Interviewer: A lone tryptophan sits among acidic residues and leucines on a mostly helical patch of our target, a bacterial YozE SAM-like domain-containing protein.

The target sequence is MSFYRFMKNFEGEKSHFGDLFEGMKDINFPENITTPREIMEKFQHWLQEPSLHDTIQDAIKQYQNK

The starting nanobody is QVQLVESGGGLVQAGGSLRLSCAASGRTSSIKAMGWFRQAPGKEREIVGAISSLGFRKYYADSVRGRVTISRDYAQNTVYLQMNSLKPEDTAVYYCAASTEWDINAKDFQESADYWGQGTQVTVSS

Predicted starting complex, target first:
Amino acid sequence: MSFYRFMKNFEGEKSHFGDLFEGMKDINFPENITTPREIMEKFQHWLQEPSLHDTIQDAIKQYQNK
Amino acid sequence: QVQLVESGGGLVQAGGSLRLSCAASGRTSSIKAMGWFRQAPGKEREIVGAISSLGFRKYYADSVRGRVTISRDYAQNTVYLQMNSLKPEDTAVYYCAASTEWDINAKDFQESADYWGQGTQVTVSS
Repeated sequence: MSFYRFMKNFEGEKSHFGDLFEGMKDINFPENITTPREIMEKFQHWLQEPSLHDTIQDAIKQYQNK
Repeated sequence: QVQLVESGGGLVQAGGSLRLSCAASGRTSSIKAMGWFRQAPGKEREIVGAISSLGFRKYYADSVRGRVTISRDYAQNTVYLQMNSLKPEDTAVYYCAASTEWDINAKDFQESADYWGQGTQVTVSS
């Protein structure tokens, strides 16, 4: 399961992950990425913002532990 | 508790631009949405727009759509309202508000806003 498809489960949710998924749609996040390295590369500019960084890292952690 | 402090209000000529700031302090981790309201003399307070805490979901009232932009600075817990093409009808006291719920549509945000700033005056001269 790709990271995009995992995060799509949060679409419409009133949560940090729901909000992050809206951002992923805005940047046309690739639908076929599965590795933390690729995920972090696509988010790279967002990882410089503390609250986005924490949300993205939490999402990656949950994706890896699904 | 959360404290909200607006700034950036003032006098501007019609057609001009102004950027309002709202700095949040205190227990800001509970804030899920922030937004702006305005109240002109003798009128009811109305929503201008709102933004989710991560900044990816935004709402704008029809009366200002296309003329305003809400953005945020995550590091400073600050939300901005950039207003362009200002009209005398935009004259009002502008209030920042914050909610601990993620709903940012007009009705739900108005009902869920828990914290309010003191307001900042914007005056648009013709």

How should we read what follows?

Designer: The structures and binding effects are computational estimates that experiments would have to confirm. Numbering runs sequentially along each chain, and the starting nanobody has no reliable modelled pose.

Interviewer: Does R57I, in the binder's CDR2, gain or lose affinity compared with the start?

Designer: It gains predicted affinity and becomes the best design so far. A pose emerges, with I57 against the target's D19 and E22. Arginine might seem the natural partner for acids, but a compact hydrophobic side chain may fit better along their carbon stems.

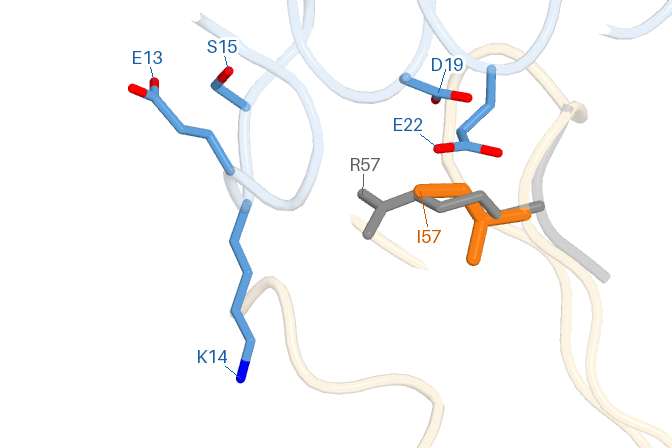
R57I near target K14, D19 and E22, with the old side chain gray, the new one orange and target residues blue. Only one of the repeated predictions is pictured each time, with dashes for its possible hydrogen bonds; the text goes by what most predictions agree on, which may be fewer bonds.

Interviewer: With L54Y and G55D in CDR2, plus W102H and A106Y in CDR3, how would the binder fare?

Designer: Likely far worse, with no dependable pose. L54 had nestled against the target's L20, L52 and neighbors, and W102 covered target K14, S15, H16 and D19. Disturbing either patch could hurt, as could placing an acid beside D19.

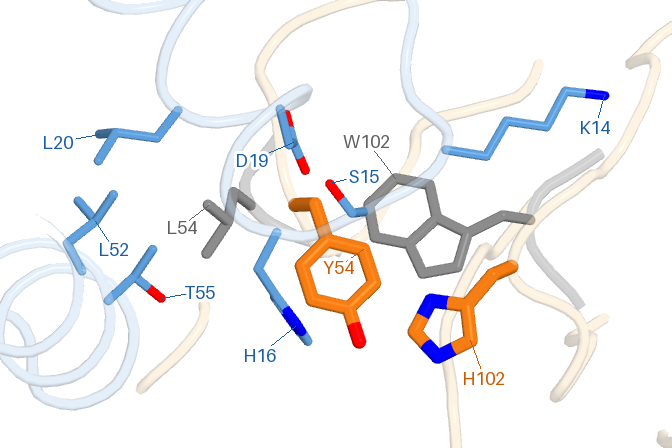
L54Y and W102H laid onto the earlier pose, near target H16, D19 and L20.

Interviewer: Tell me if F56Q, I57H, W102K and D103E together compromise binding.

Designer: Yes, severely in the prediction, and the pose becomes uncertain. F56 had rested on the target's D19, E22, G23, L52 and that tryptophan, W46. Making three hydrophobic contact residues more polar is a plausible cause, though their shares can't be separated.

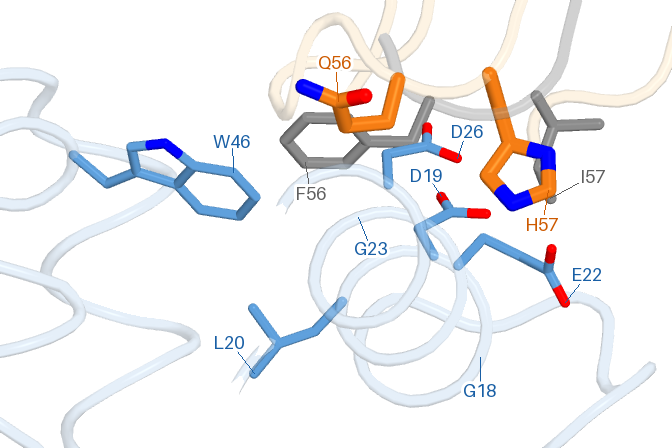
F56Q and I57H near target D19, E22 and W46.

Interviewer: Do W102Y and D108E, both in CDR3, weaken binding relative to the best design so far?

Designer: No, they're a predicted improvement, and both carry forward. Y102 keeps the tryptophan's contacts and adds a hydrogen bond to target D19. The longer E108 reaches target K14 for a salt bridge, where aspartate had no stable contact. Either could contribute.

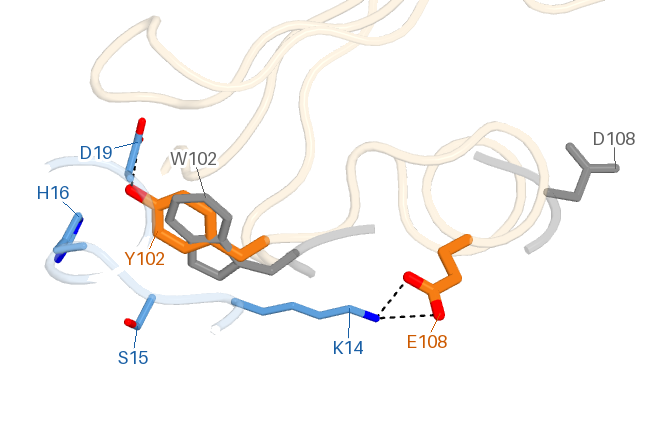
W102Y and D108E near target K14, H16 and D19.

Interviewer: Does D103E by itself gain or lose affinity?

Designer: Neither; predicted affinity is about the same, so D103 stays. Both acids form a salt bridge with target K14, and the extra length brings no evident benefit here. The binder's I57 also slips off target D19.

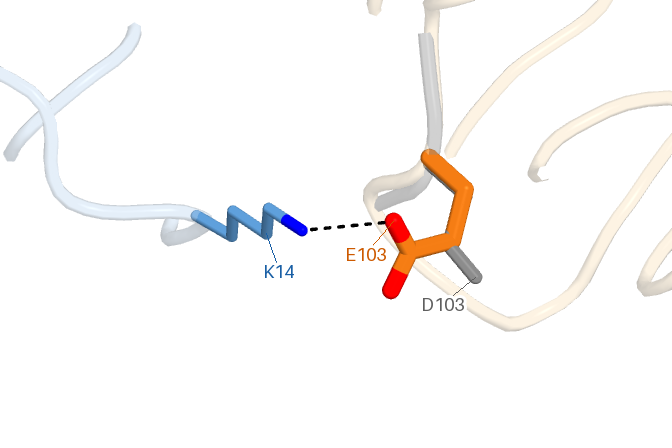
D103E beside target K14.

Interviewer: Were the binder to carry S53N in CDR2, with I104V and Q110A in CDR3, how would it do?

Designer: Likely better, making this the best design so far. The contacts don't explain why. S53 grazed target H16 and D19, N53 grazes only D19, and the other two positions make no lasting contact before or after.

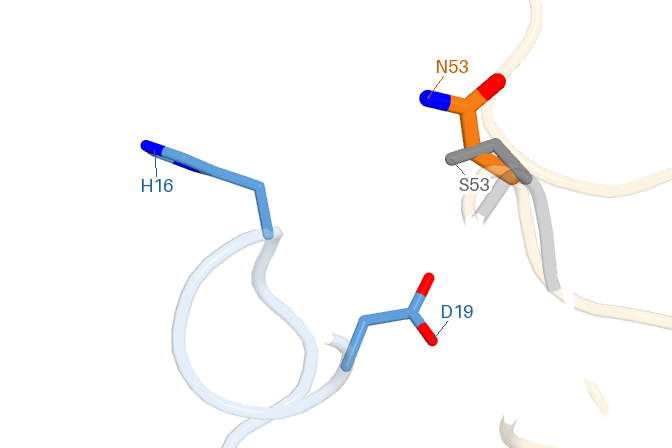
S53N near target H16 and D19.

Interviewer: Tell me whether S52R, in CDR2, harms binding.

Designer: Yes, predicted binding falls sharply and no clear pose remains. The binder's small S52 had hydrogen-bonded to target D19. Arginine offers a complementary charge, but is probably too bulky for the space.

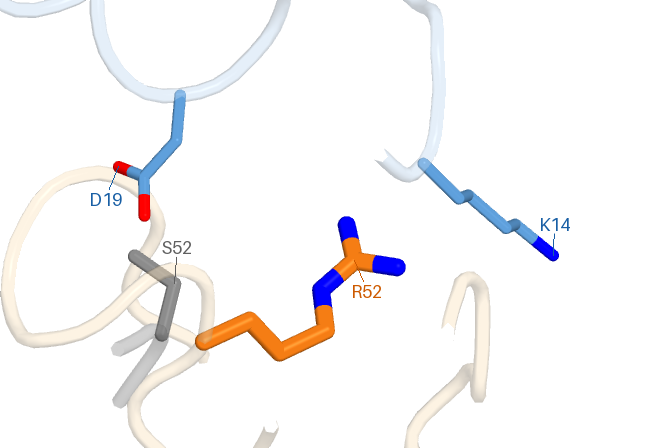
S52R laid onto the earlier pose, near target K14 and D19.

Interviewer: Does combining L54M, G55H, I57V and N105S compromise binding?

Designer: Yes, heavily, and the model can't place the binder reliably. L54 and I57 had supplied close packing, while G55 only brushed target D19 and N105 brushed target K14. Reshaping the hydrophobic side chains or crowding the glycine's position could each spoil the CDR2 fit.

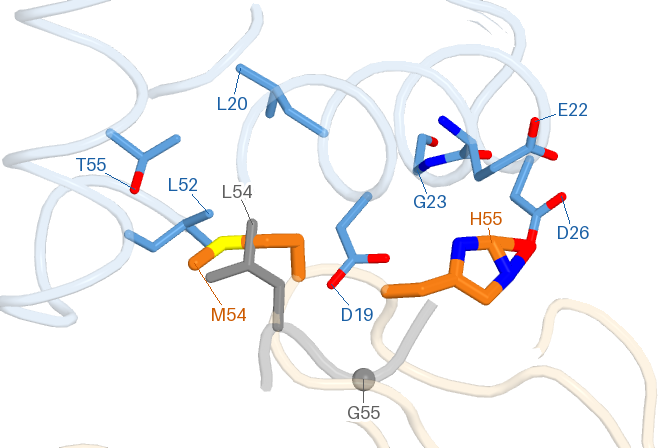
L54M and G55H near target D19, L20 and L52.

Interviewer: Explain whether A33S in CDR1, with D103E, A106G and A113V in CDR3, gains or loses affinity.

Designer: It gains predicted affinity, and all four edits are kept. By now D103 only skims target K14, whereas E103 lies against it and forms a salt bridge. The other positions have no steady target contact. Since D103E alone was neutral earlier, the gain may depend on the surrounding edits.

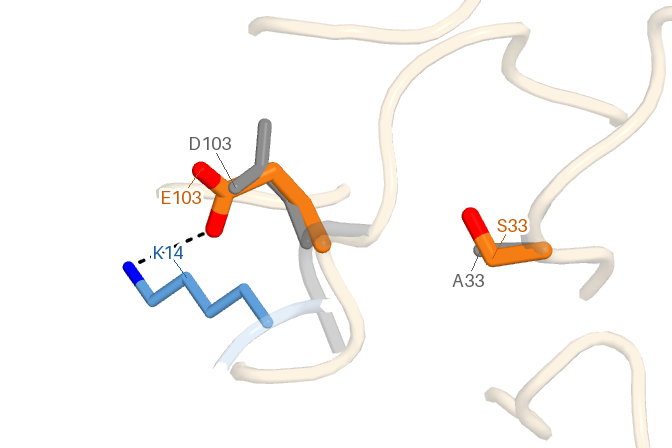
D103E and A33S, with target K14.

Interviewer: How would a binder with N53D, L54R and Y102N fare?

Designer: Likely much worse, without a trustworthy pose. The edits put an acid near target D19, a charge against the target's leucines, and a short amide where a ring had packed. Any of these could be costly.

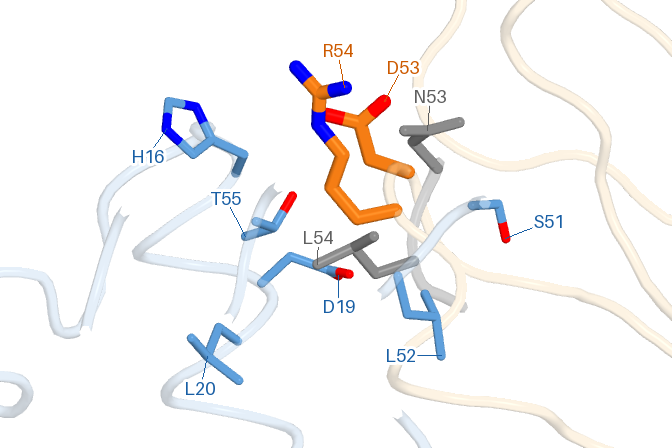
L54R and N53D near target D19, L20 and L52.

Interviewer: Tell me if F56Y with I57Y compromises binding.

Designer: Yes, by a large predicted margin, and the pose shifts. Y56 hydrogen-bonds to target D26 but leaves W46 and L52, while Y57 bonds to the backbone of target E13. The binder's N53 gains hydrogen bonds too, but L54 loses target S51 and T55, and Y102 loses its bond to D19. The new polar contacts apparently can't repay those losses.

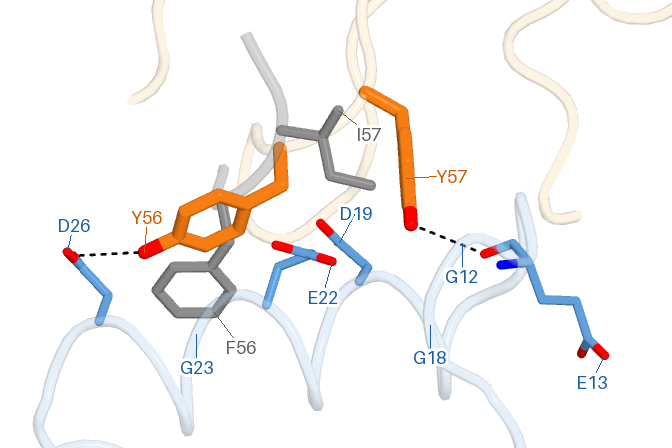
F56Y and I57Y near target E13, D19 and D26.

Interviewer: Does Y102F weaken binding relative to the best design so far?

Designer: Yes, it's predicted to be weaker. Phenylalanine still covers target K14, S15, H16 and D19, but can't hydrogen-bond to D19. With only the hydroxyl removed, this is good evidence that the bond matters.

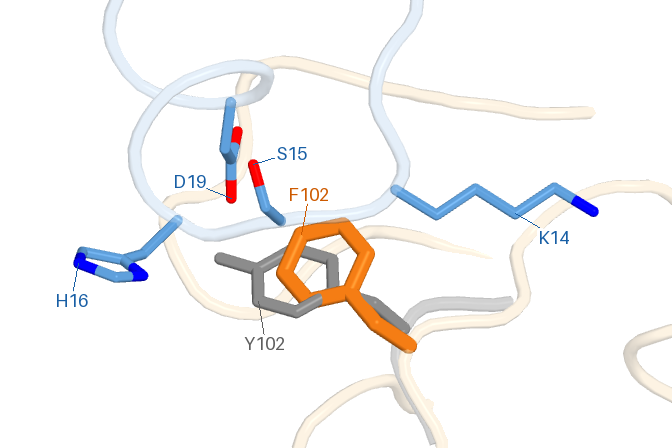
Y102F near target K14, S15, H16 and D19.

Interviewer: Do I57T and Y102G together gain or lose affinity?

Designer: They lose a great deal of predicted affinity, and the pose is unresolved. Glycine removes both the ring and its hydroxyl, while threonine offers less hydrophobic surface to target D19 and E22. Both probably leave the aspartate less well enclosed.

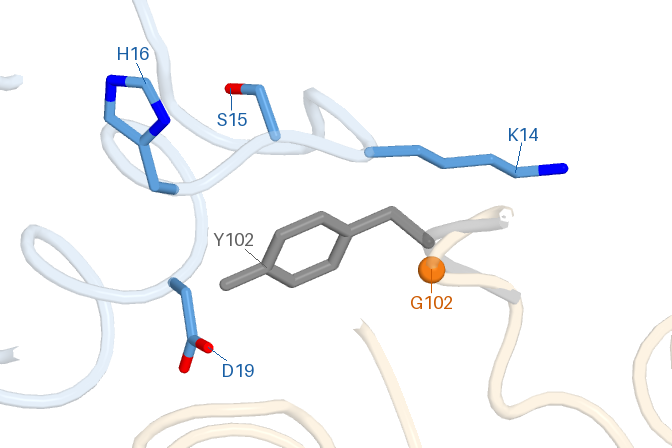
Y102G laid onto the earlier pose, near target K14, H16 and D19.

Interviewer: Were the binder to carry F56W, I57V and Y102H, what would happen?

Designer: It would likely fare far worse, with no convincing pose. Tryptophan may be too large for F56's place by target G23 and W46. But valine also trims the packing on D19 and E22, and histidine replaces the bonding tyrosine, so the cause is unclear.

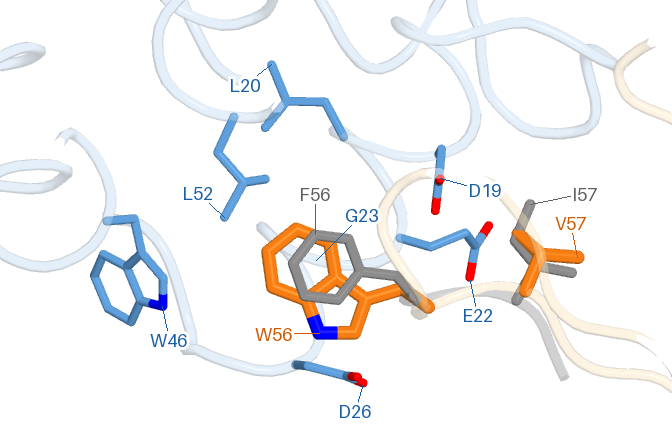
F56W and I57V near target E22, G23 and W46.

Interviewer: Tell me whether L54P with F56L damages binding.

Designer: Yes, badly in the model, which finds no settled pose. Both original residues had hydrogen-bonded to target D19 through their backbones. Proline lacks the amide hydrogen for such a bond and restricts the loop, while leucine gives up phenylalanine's flat face.

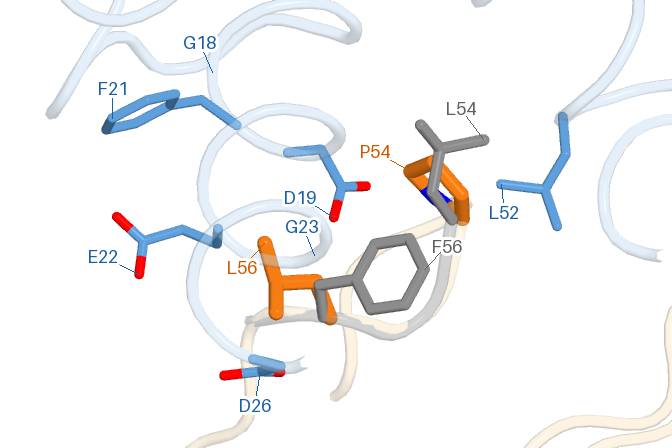
F56L and L54P laid onto the earlier pose, near target D19, G23 and L52.

Interviewer: Does L54A alone compromise binding?

Designer: Yes, predicted binding drops steeply and the pose is lost. Alanine could still offer a backbone bond to target D19, so the likely cause is losing leucine's reach across target L20, S51, L52 and T55.

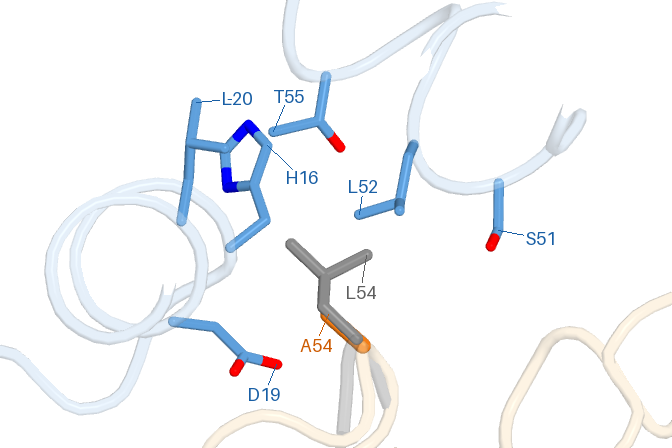
L54A near target L20, S51, L52 and T55.

Interviewer: Explain whether Y102H on its own gains or loses affinity.

Designer: It loses predicted affinity, though the pose survives. Histidine still lies against target K14, S15 and H16, but neither packs on nor bonds to D19. It seems too short to stand in for tyrosine.

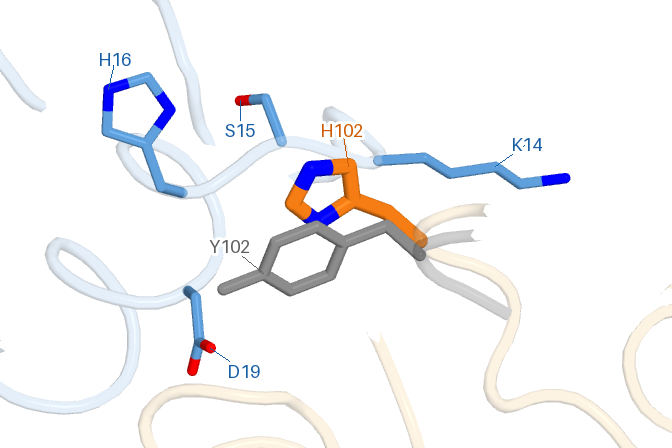
Y102H near target K14, S15, H16 and D19.

Interviewer: How would the binder fare with just F56H?

Designer: Likely far worse, with no reliable pose. Histidine keeps a ring, but a smaller and more polar one. The surface F56 covered, including target G23, W46 and L52, appears to need a hydrophobic partner.

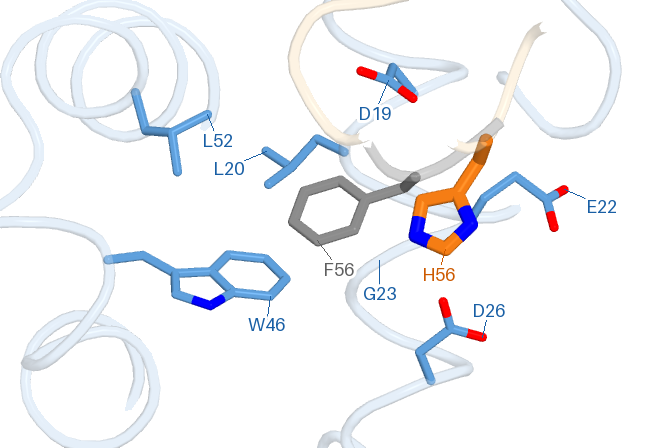
F56H near target G23, W46 and L52.

Interviewer: Tell me if I57R, E103D and K107D together compromise binding.

Designer: Yes, the predicted loss is large. R57 touches target E22 but leaves D19, and the binder's Y102 loses its packing and hydrogen bond there too. D103 keeps the salt bridge to target K14, and position 107 has no steady contact either way. Arginine is the likeliest culprit, since replacing it helped at the outset.

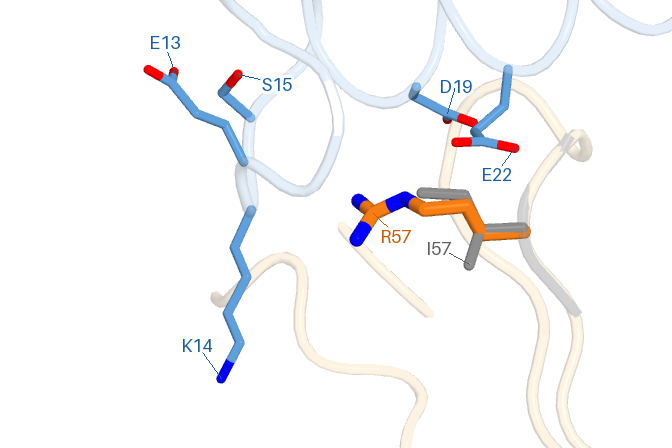
I57R near target K14, D19 and E22.

Interviewer: Which design is best overall?

Designer: The one carrying A33S, S53N, R57I, W102Y, D103E, I104V, A106G, D108E, Q110A and A113V. It is predicted to bind far better than the start, with moderate confidence in the interface.

Its sequence is QVQLVESGGGLVQAGGSLRLSCAASGRTSSIKSMGWFRQAPGKEREIVGAISNLGFIKYYADSVRGRVTISRDYAQNTVYLQMNSLKPEDTAVYYCAASTEYEVNGKEFAESVDYWGQGTQVTVSS

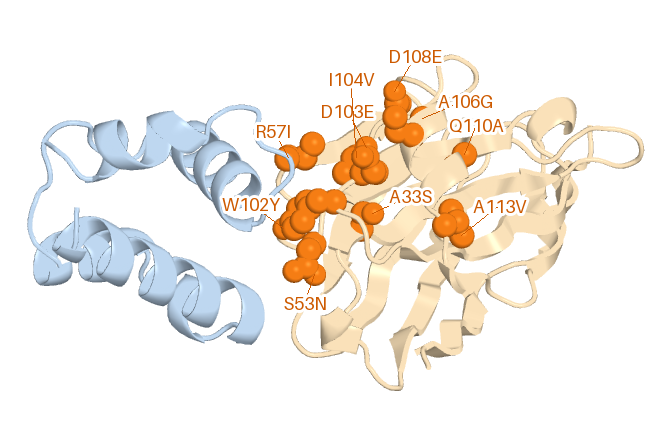
The final complex, with the target pale blue, the binder pale orange and side chains that differ from the start as orange spheres.

Interviewer: What does this target want from a binder?

Designer: The predictions favor surrounding the target's D19 with hydrogen bonds and close packing. The bonds come from the binder's small S52, the backbones of L54 and F56, and the hydroxyl of Y102, whose ring also covers target K14, S15 and H16.

Beside that, they favor well-fitted hydrophobic side chains: leucine at binder position 54 against target L20 and L52, phenylalanine at 56 against G23 and W46, and isoleucine at 57 along D19 and E22. At the edges, an acid at binder position 103 pairs with target K14, and framework Y74 rests on target E49 and L52, though no edit tests it.

They disfavor shrinking L54, making F56 more polar, and taking away Y102's hydroxyl or reach. They also disfavor arginine at 52 or 57: although the site is acidic, fit appears to count for more there than opposite charge.